Side-chain replacements in a nanobody designed against a ParD family antitoxin

The site on this bacterial ParD family antitoxin, part of a type II toxin-antitoxin system, mixes nonpolar and charged side chains along helices and their adjoining loops. A binder must cover the oily surfaces while accommodating the charges and exposed backbone groups beside them. All structures and binding outcomes described here are computational predictions, and none has been measured.

Target sequence: MNVSLPEAQEQFVRAQVNAGRYRTASEVVRDGLRMLEEAEHRRLVEKWIYEDLSVEEMALLPEELKHRTRAYFQGLVDEAIEDVRAGRVVDGPSALARMREDLRARPE

Starting nanobody sequence: QVQLQESGGGLVQAGGSLRLSCVASGRISNIILMVWFRQAPGKERKFVAAIFKEATDYAESVKGRFTISRDNAKNTVHLQMNSLKPEDTAVYYCHSINLKTKAQYWGKGTQVTVSS

Predicted starting complex, target first:
Amino acid sequence: MNVSLPEAQEQFVRAQVNAGRYRTASEVVRDGLRMLEEAEHRRLVEKWIYEDLSVEEMALLPEELKHRTRAYFQGLVDEAIEDVRAGRVVDGPSALARMREDLRARPE
Amino acid sequence: QVQLQESGGGLVQAGGSLRLSCVASGRISNIILMVWFRQAPGKERKFVAAIFKEATDYAESVKGRFTISRDNAKNTVHLQMNSLKPEDTAVYYCHSINLKTKAQYWGKGTQVTVSS
């Protein structure tokens, strides 16, 4: 595999090595790629929580991360049921009315 | 604003089955937990089953007999009730909880009566 970097990115990589943050340019690139992959996984997990994932998107997640995300979903279910039993929920119509009242009361 | 409409209740003999449906209307975010509760005459409203994404939970008294499911349209939740007993007699309520805002909505309920 061959890769070329724009001059600005080459300068950034060299600066990291010159500052002693990394021993080699290859280490900078590997760490950057790891960070990119982690960011993509976080984005997909957030999407899964608020929306749905396609089959293709689901396949991008490591099996361990899928397992932990499913456990997180189960925790949300358990917590919400407890919130209802304990009265830590807000009636939907009342929540909307309170939000409108708060906006009206705020100083400009 | 969310409106919930239950259906599928009725009279059934012990050992029988019923399938309840709950259709949600209005603007619904994808972070909504759907729950079934039931209330027997003179008693408090009790948890039956809940579903969010792939996660489900059940009251111990119904585990193995009831199955909660969500169809692909995401606006309808079902409760398949098998091996019904007289103690399952209650008004069954559909309930939604926004997991981010904690806003909740209740349906009007559907009567389930199990005769011996």

Residues are numbered sequentially along each chain, not by an antibody scheme. Every replacement is in the nanobody, whose binding loops are CDR1, CDR2 and CDR3. Each variant is made from and compared with the working design, the best so far.

(1) Ile31→Pro + Ala55→Met + Ala103→Pro + Tyr105→Trp. Initially Ile31 rests on target Tyr50, Ala55 on target Phe73 and Gln74, and Tyr105 on target Gly92 and Pro93, while Ala103 grazes target Val90 and Gly92. The modelled interaction is about the same, and the starting design stays. Pro31 adds target Ile49 and Met55 adds target Arg70, but Trp105 leaves target Pro93 and binder Lys53 loses its salt bridge to target Asp52. Gains and losses may cancel.

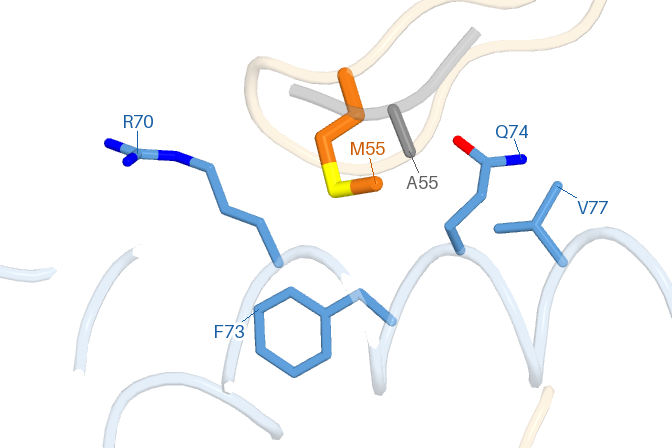
Ala55→Met near target Arg70, Phe73 and Gln74, with the old side chain gray, the new one orange and target residues blue. In every panel, a dashed line is a polar contact in that particular model; only those that persist from model to model count as bonds in the text.

(2) Ala50→Phe. This small CDR2 residue lies against target Ile81. The modelled interaction gets weaker, so alanine is kept. Phe50 reaches target Val77 as well as Ile81, but the nanobody shifts, and binder Leu33 and Phe47 lose their respective contacts with those residues. The ring is probably too large to fit against this helix without displacing its neighbors.

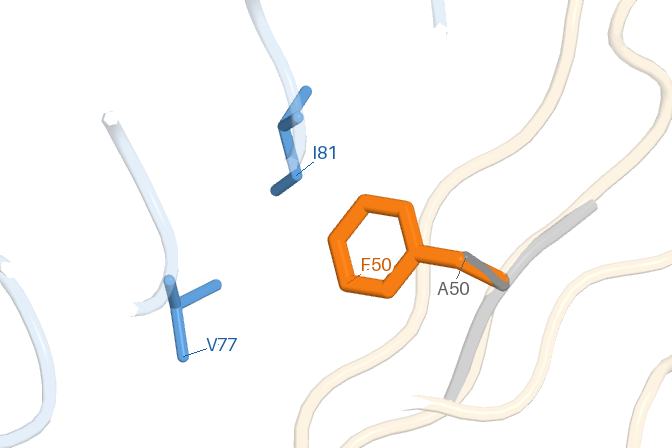
Ala50→Phe beside target Val77 and Ile81, with the old binder laid onto the new pose.

(3) Asn30→Arg + Ile31→Asp + Thr56→Gly + Tyr105→Gly. Asn30 hydrogen-bonds to the backbone of target Tyr50, a residue Ile31 also touches. Thr56 makes a backbone hydrogen bond to target Gln74, and Tyr105 covers target Gly92 and Pro93. The result is a weaker modelled interaction, and the variant is dropped. Its placement is too uncertain to assign contacts. A charge beside the target tyrosine or the flexibility of two glycines could contribute.

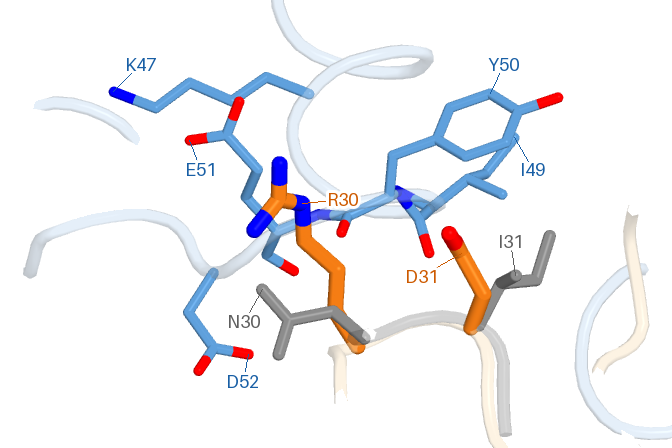
Asn30→Arg + Ile31→Asp laid onto the earlier design's pose, near target Ile49, Tyr50 and Glu51.

(4) Ala50→Val + Asp57→Ile + Ile97→Thr + Tyr105→Ala. Ala50 and Asp57 both touch target Ile81, Ile97 meets target Ala80 and Val84, and Tyr105 lies over target Gly92 and Pro93. The modelled interaction gets far weaker, and nothing is retained. No reliable arrangement emerges. Crowding at position 50 and lost nonpolar surface in CDR3 are plausible causes that cannot be separated.

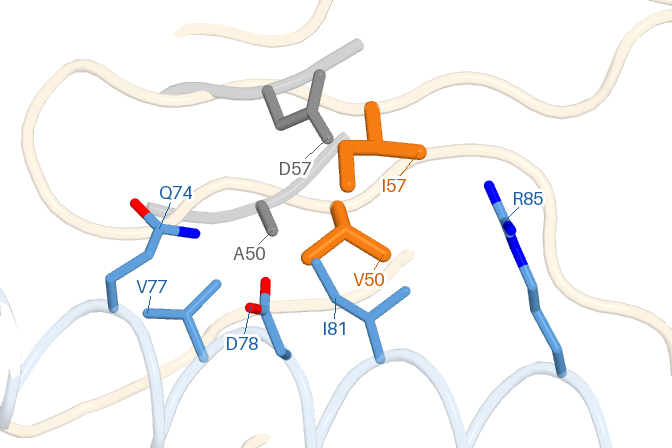
Asp57→Ile + Ala50→Val near target Val77, Asp78 and Ile81.

(5) Asp57→Lys. In CDR2, Asp57 touches target Ile81 and sits close to the like charge of target Asp78. The modelled interaction gets stronger, and this variant becomes the working design. Lys57 forms a salt bridge with target Asp78 and lies against Val77, while binder Val35 gains target Ile81. Turning a repulsion into an attraction is the likely benefit, and lysine's hydrocarbon stem suits the adjacent nonpolar surface.

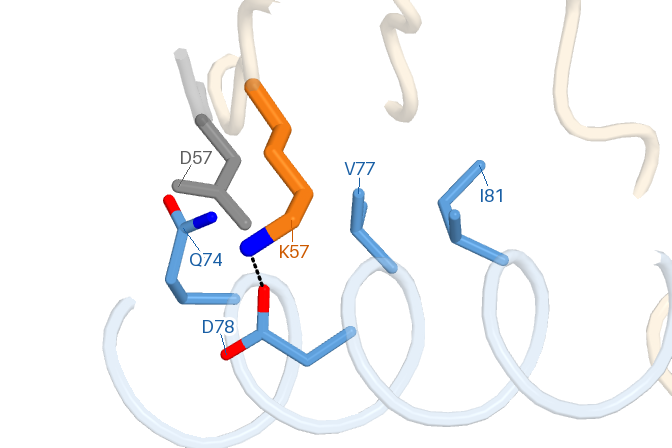
Asp57→Lys near target Val77, Asp78 and Ile81.

(6) Lys57→Arg + Ile97→Leu + Lys100→Asn + Tyr105→Phe. Lys57 pairs with target Asp78, Ile97 touches target Val84, Lys100 has no steady partner, and Tyr105 covers target Gly92 and Pro93. Little changes in the modelled interaction, so the working design stands. Arg57 keeps the salt bridge, Phe105 keeps the ring's contacts, Leu97 moves to target Ala80 and Val89, and Asn100 grazes target Tyr50. Largely preserved chemistry probably explains the tolerance.

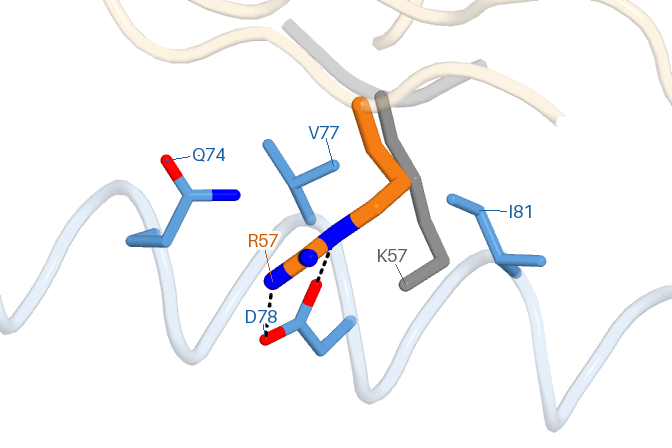
Lys57→Arg near target Val77, Asp78 and Ile81.

(7) Ile31→Phe + Glu54→Gln + Ala55→Pro + Leu99→Phe. Ile31 touches target Tyr50, Glu54 forms a salt bridge with target Arg70, Ala55 meets target Phe73 and Gln74, and Leu99 rests on target Leu76. This set weakens the modelled interaction and is discarded. Both rings gain contacts, but Gln54 lacks the salt bridge, and binder Thr56, next to the proline, loses its backbone hydrogen bond to target Gln74. These polar losses in CDR2 may outweigh the added packing.

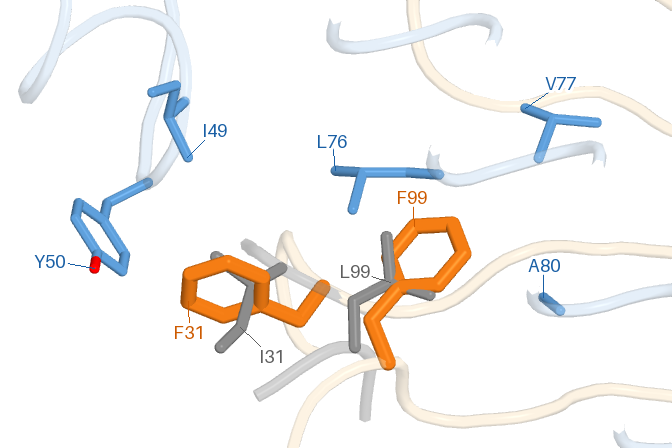
Leu99→Phe + Ile31→Phe with target Ile49, Tyr50, Leu76 and Ala80.

(8) Ala55→Glu + Thr56→Tyr + Lys57→Ile + Gln104→Asn. The three CDR2 residues engage target Phe73, Gln74, Val77 and Asp78, while Gln104 touches target Val89 and bonds backbone to backbone with Val90 and Gly92. A far weaker modelled interaction follows, and the working design is kept. The new contacts cannot be trusted. Isoleucine cannot form the salt bridge, and Glu55 may put charge against target Phe73, but no single cause is isolated.

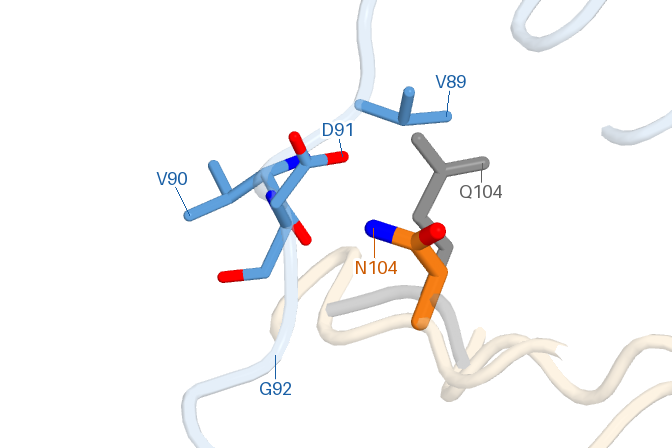
Gln104→Asn laid onto the earlier design's pose, beside target Val89, Val90 and Gly92.

(9) Leu99→Phe. This CDR3 leucine touches only target Leu76. The modelled interaction holds roughly level, and leucine stays. The ring additionally reaches target Ala80, Val90, Gly92 and Leu96, but binder Lys102 loses its salt bridge to target Asp83 and its backbone bond to Val90. The wider packing appears to be offset by these nearby losses.

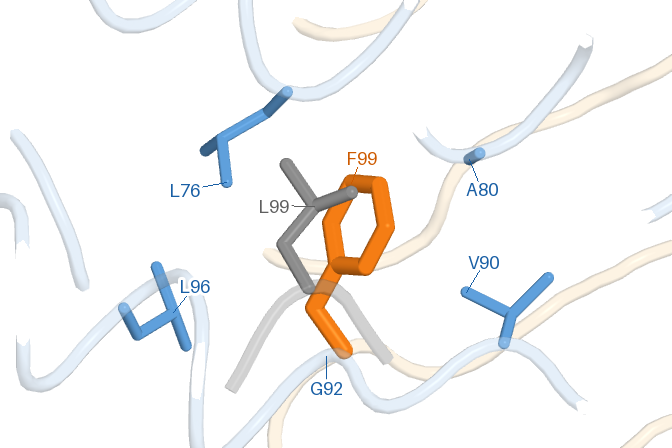
Leu99→Phe among target Leu76, Ala80, Val90, Gly92 and Leu96.

(10) Ile31→Leu + Lys53→Pro + Glu54→Lys + Lys102→His. Ile31 touches target Tyr50. Lys53 hydrogen-bonds to the backbone of target Trp48 and Glu51, lies against Ile49 and Phe73, and pairs with Asp52. Glu54 and Lys102 pair with target Arg70 and Asp83, respectively. The modelled interaction becomes much weaker, and the variant is set aside. Although no dependable structure results, proline cannot supply lysine's bonds and Lys54 would probably repel target Arg70, making CDR2 a likely source of the loss.

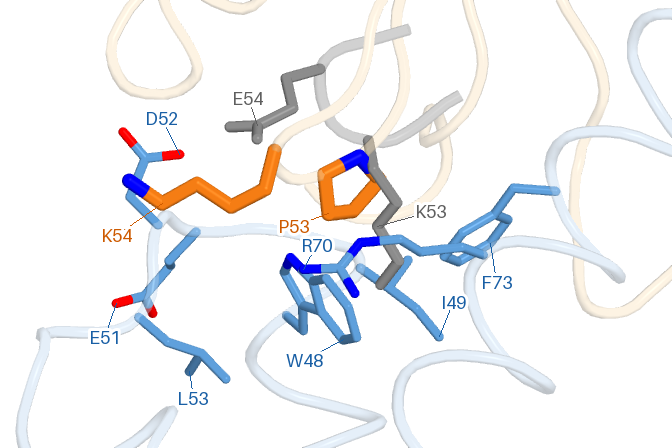
Lys53→Pro + Glu54→Lys near target Trp48, Glu51, Asp52 and Arg70.

(11) Lys53→Thr + Glu54→Thr + Thr56→Arg + Ile97→Leu. Lys53 and Glu54 pair with target Asp52 and Arg70, Thr56 bonds to target Gln74, and Ile97 touches target Val84. The modelled interaction gets weaker, so none is carried forward. Thr53 retains only target Phe73, and Thr54 makes glancing contacts. Arg56 preserves the backbone bond, and Leu97 sits as in variant 6. Losing both salt bridges is the likeliest explanation.

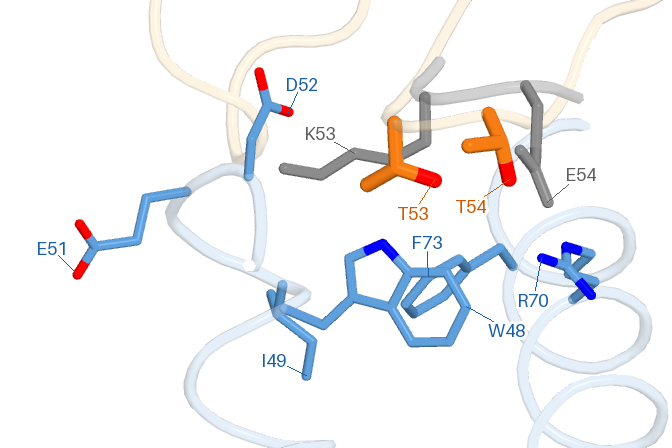
Lys53→Thr + Glu54→Thr near target Asp52, Arg70 and Phe73.

(12) Lys100→Leu. This CDR3 lysine has no consistent contact with the target. The modelled interaction is essentially unchanged, and the working design remains. Leu100 settles against target Tyr50, but this one nonpolar contact seems insufficient to matter alone.

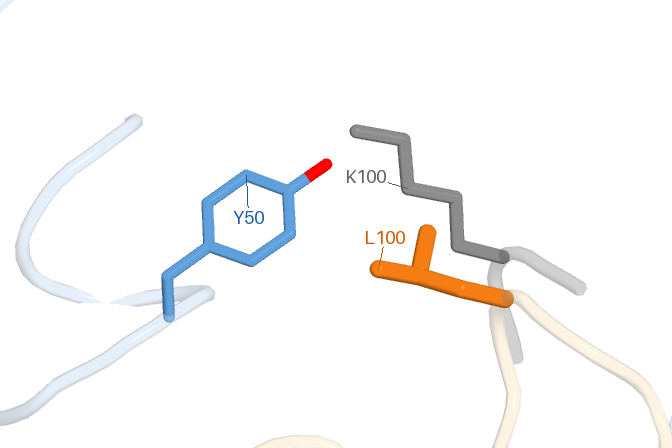
Lys100→Leu beside target Tyr50.

(13) Leu99→Asn. The leucine lies against target Leu76. The modelled interaction again stays about level, and the replacement is not adopted. Asn99 only brushes target Leu76 and Glu79, while binder Phe52 picks up target Leu76 and binder Leu33 gains target Ala80. These residues may compensate, or the leucine may contribute little.

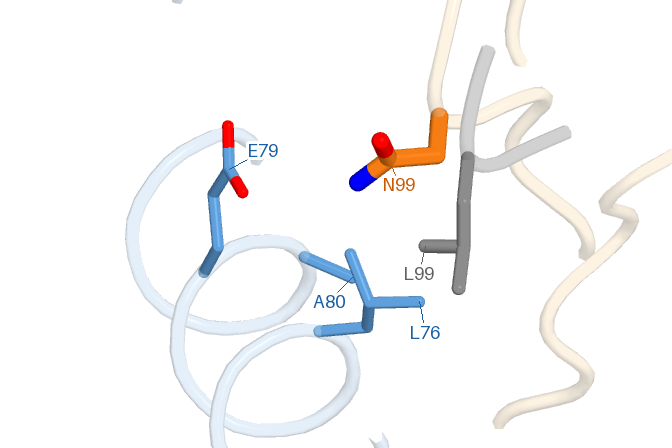
Leu99→Asn near target Leu76, Glu79 and Ala80.

(14) Ile31→Val + Leu99→Phe + Lys100→Leu + Ala103→Glu. Ile31 touches target Tyr50, Leu99 meets target Leu76, Lys100 lacks a steady partner, and Ala103 grazes target Val90. The modelled interaction gets stronger, and all four enter the working design. Val31 keeps its contact, Phe99 spans target Leu76, Ala80, Val90, Gly92 and Leu96, and Leu100 joins target Tyr50 and Leu96. Glu103 has no steady contact, and binder Lys102 switches from target Asp83 to Asp91. Neither Phe99 nor Leu100 helps alone, so they may cooperate as one nonpolar patch, although the other two replacements could also contribute.

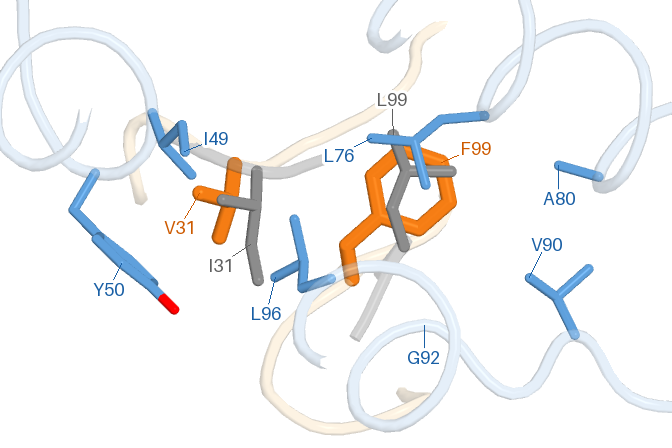
Leu99→Phe + Ile31→Val with target Tyr50, Leu76, Val90 and Leu96.

(15) Lys102→Arg. Lys102 now forms a salt bridge with target Asp91 and touches Pro93. No clear change appears in the modelled interaction, so lysine is retained. Arginine keeps both partners, suggesting that either long, positive side chain serves here.

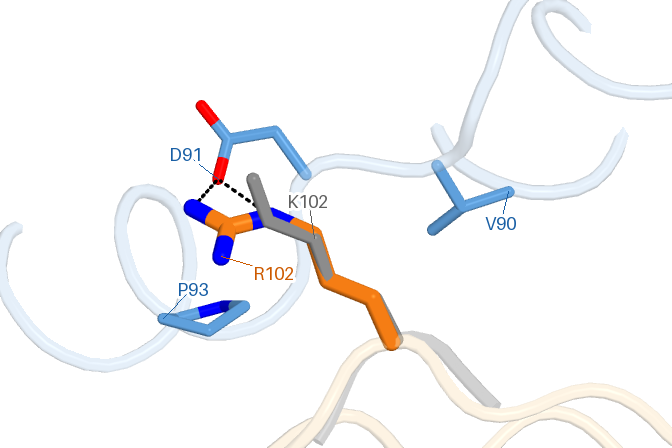
Lys102→Arg near target Val90, Asp91 and Pro93.

(16) Glu54→Ser + Phe99→Tyr + Leu100→Tyr + Lys102→Trp. Glu54 and Lys102 pair with target Arg70 and Asp91, while Phe99 and Leu100 cover the surface around target Leu96. The modelled interaction weakens sharply, and the variant is dropped. The nanobody cannot be placed with confidence. Two charge pairs become impossible, and the larger, more polar tyrosines may fit the nonpolar patch poorly.

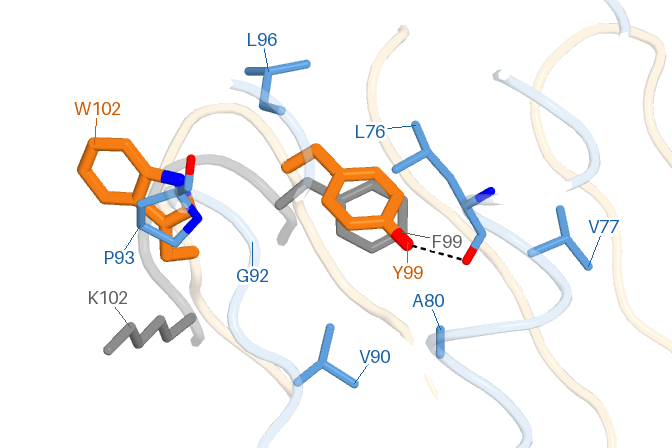
Phe99→Tyr + Lys102→Trp near target Leu76, Val90, Pro93 and Leu96.

(17) Ile32→Thr. This CDR1 isoleucine makes no lasting target contact. The modelled interaction is much the same, and isoleucine stays. Threonine also finds no partner, which probably explains why its added polarity matters little.

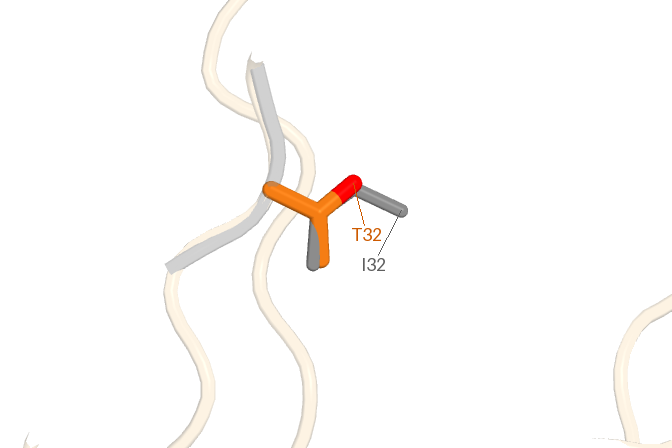
Ile32→Thr, with no target residue close enough to be drawn.

(18) Val31→Ile + Lys57→Asp + Phe99→Leu + Leu100→Lys. Val31 touches target Tyr50, Lys57 pairs with target Asp78, and Phe99 and Leu100 share target Leu96 among their contacts. Restoring these four starting residues makes the modelled interaction weaker, and the working design stands. Ile31 keeps its contact, but Asp57 again faces a like charge, Leu99 reaches only target Leu76, and Lys100 disengages. Glu103 remains, so it apparently cannot sustain the gains alone.

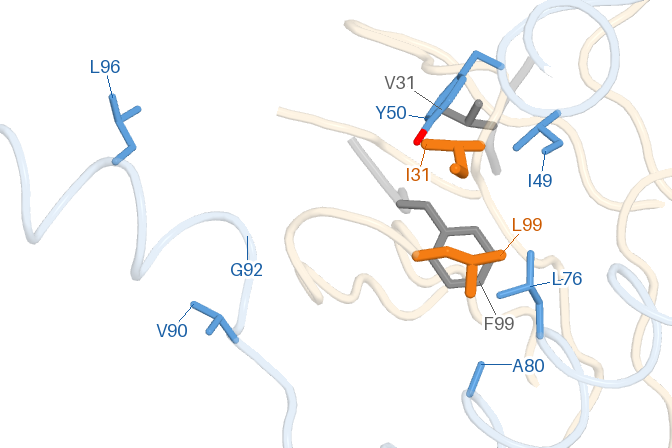
Phe99→Leu + Val31→Ile with target Tyr50, Leu76, Val90 and Leu96.

The best design overall is variant 14, which carries Ile31→Val + Asp57→Lys + Leu99→Phe + Lys100→Leu + Ala103→Glu relative to the start. Its modelled interaction is far stronger than the starting design's, and its interface is predicted with moderate confidence.

Final nanobody sequence: QVQLQESGGGLVQAGGSLRLSCVASGRISNVILMVWFRQAPGKERKFVAAIFKEATKYAESVKGRFTISRDNAKNTVHLQMNSLKPEDTAVYYCHSINFLTKEQYWGKGTQVTVSS

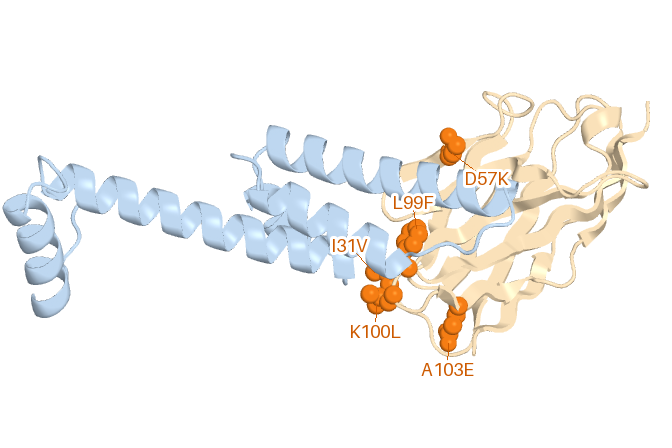
The whole final complex, with the target pale blue, the binder pale orange and side chains that differ from the start as orange spheres.

The predictions favor a binder that matches the target's charges around a nonpolar center. In CDR2 this means Lys53 for target Asp52 and the nearby backbone, Glu54 for target Arg70, and a positive residue at 57 for target Asp78, the only gain traced to a single replacement. In CDR3, lysine or arginine at 102 suits target Asp91.

Between these pairs, binder Leu33, Val35, Phe37, Phe47, Phe52 and a small Ala50 cover the target helix from Phe73 to Arg85. Phe99 and Leu100 extend that cover to target Tyr50, Val90 and Leu96, though their predicted benefit appears only in combination, alongside Val31 and Glu103. The predictions disfavor a bulky ring at binder position 50 and an acid at 57. On the less direct evidence of combined replacements, they also disfavor removing the charges at 53 and 54. Extra packing is expected to offer little when it costs existing salt bridges or backbone hydrogen bonds without replacing them.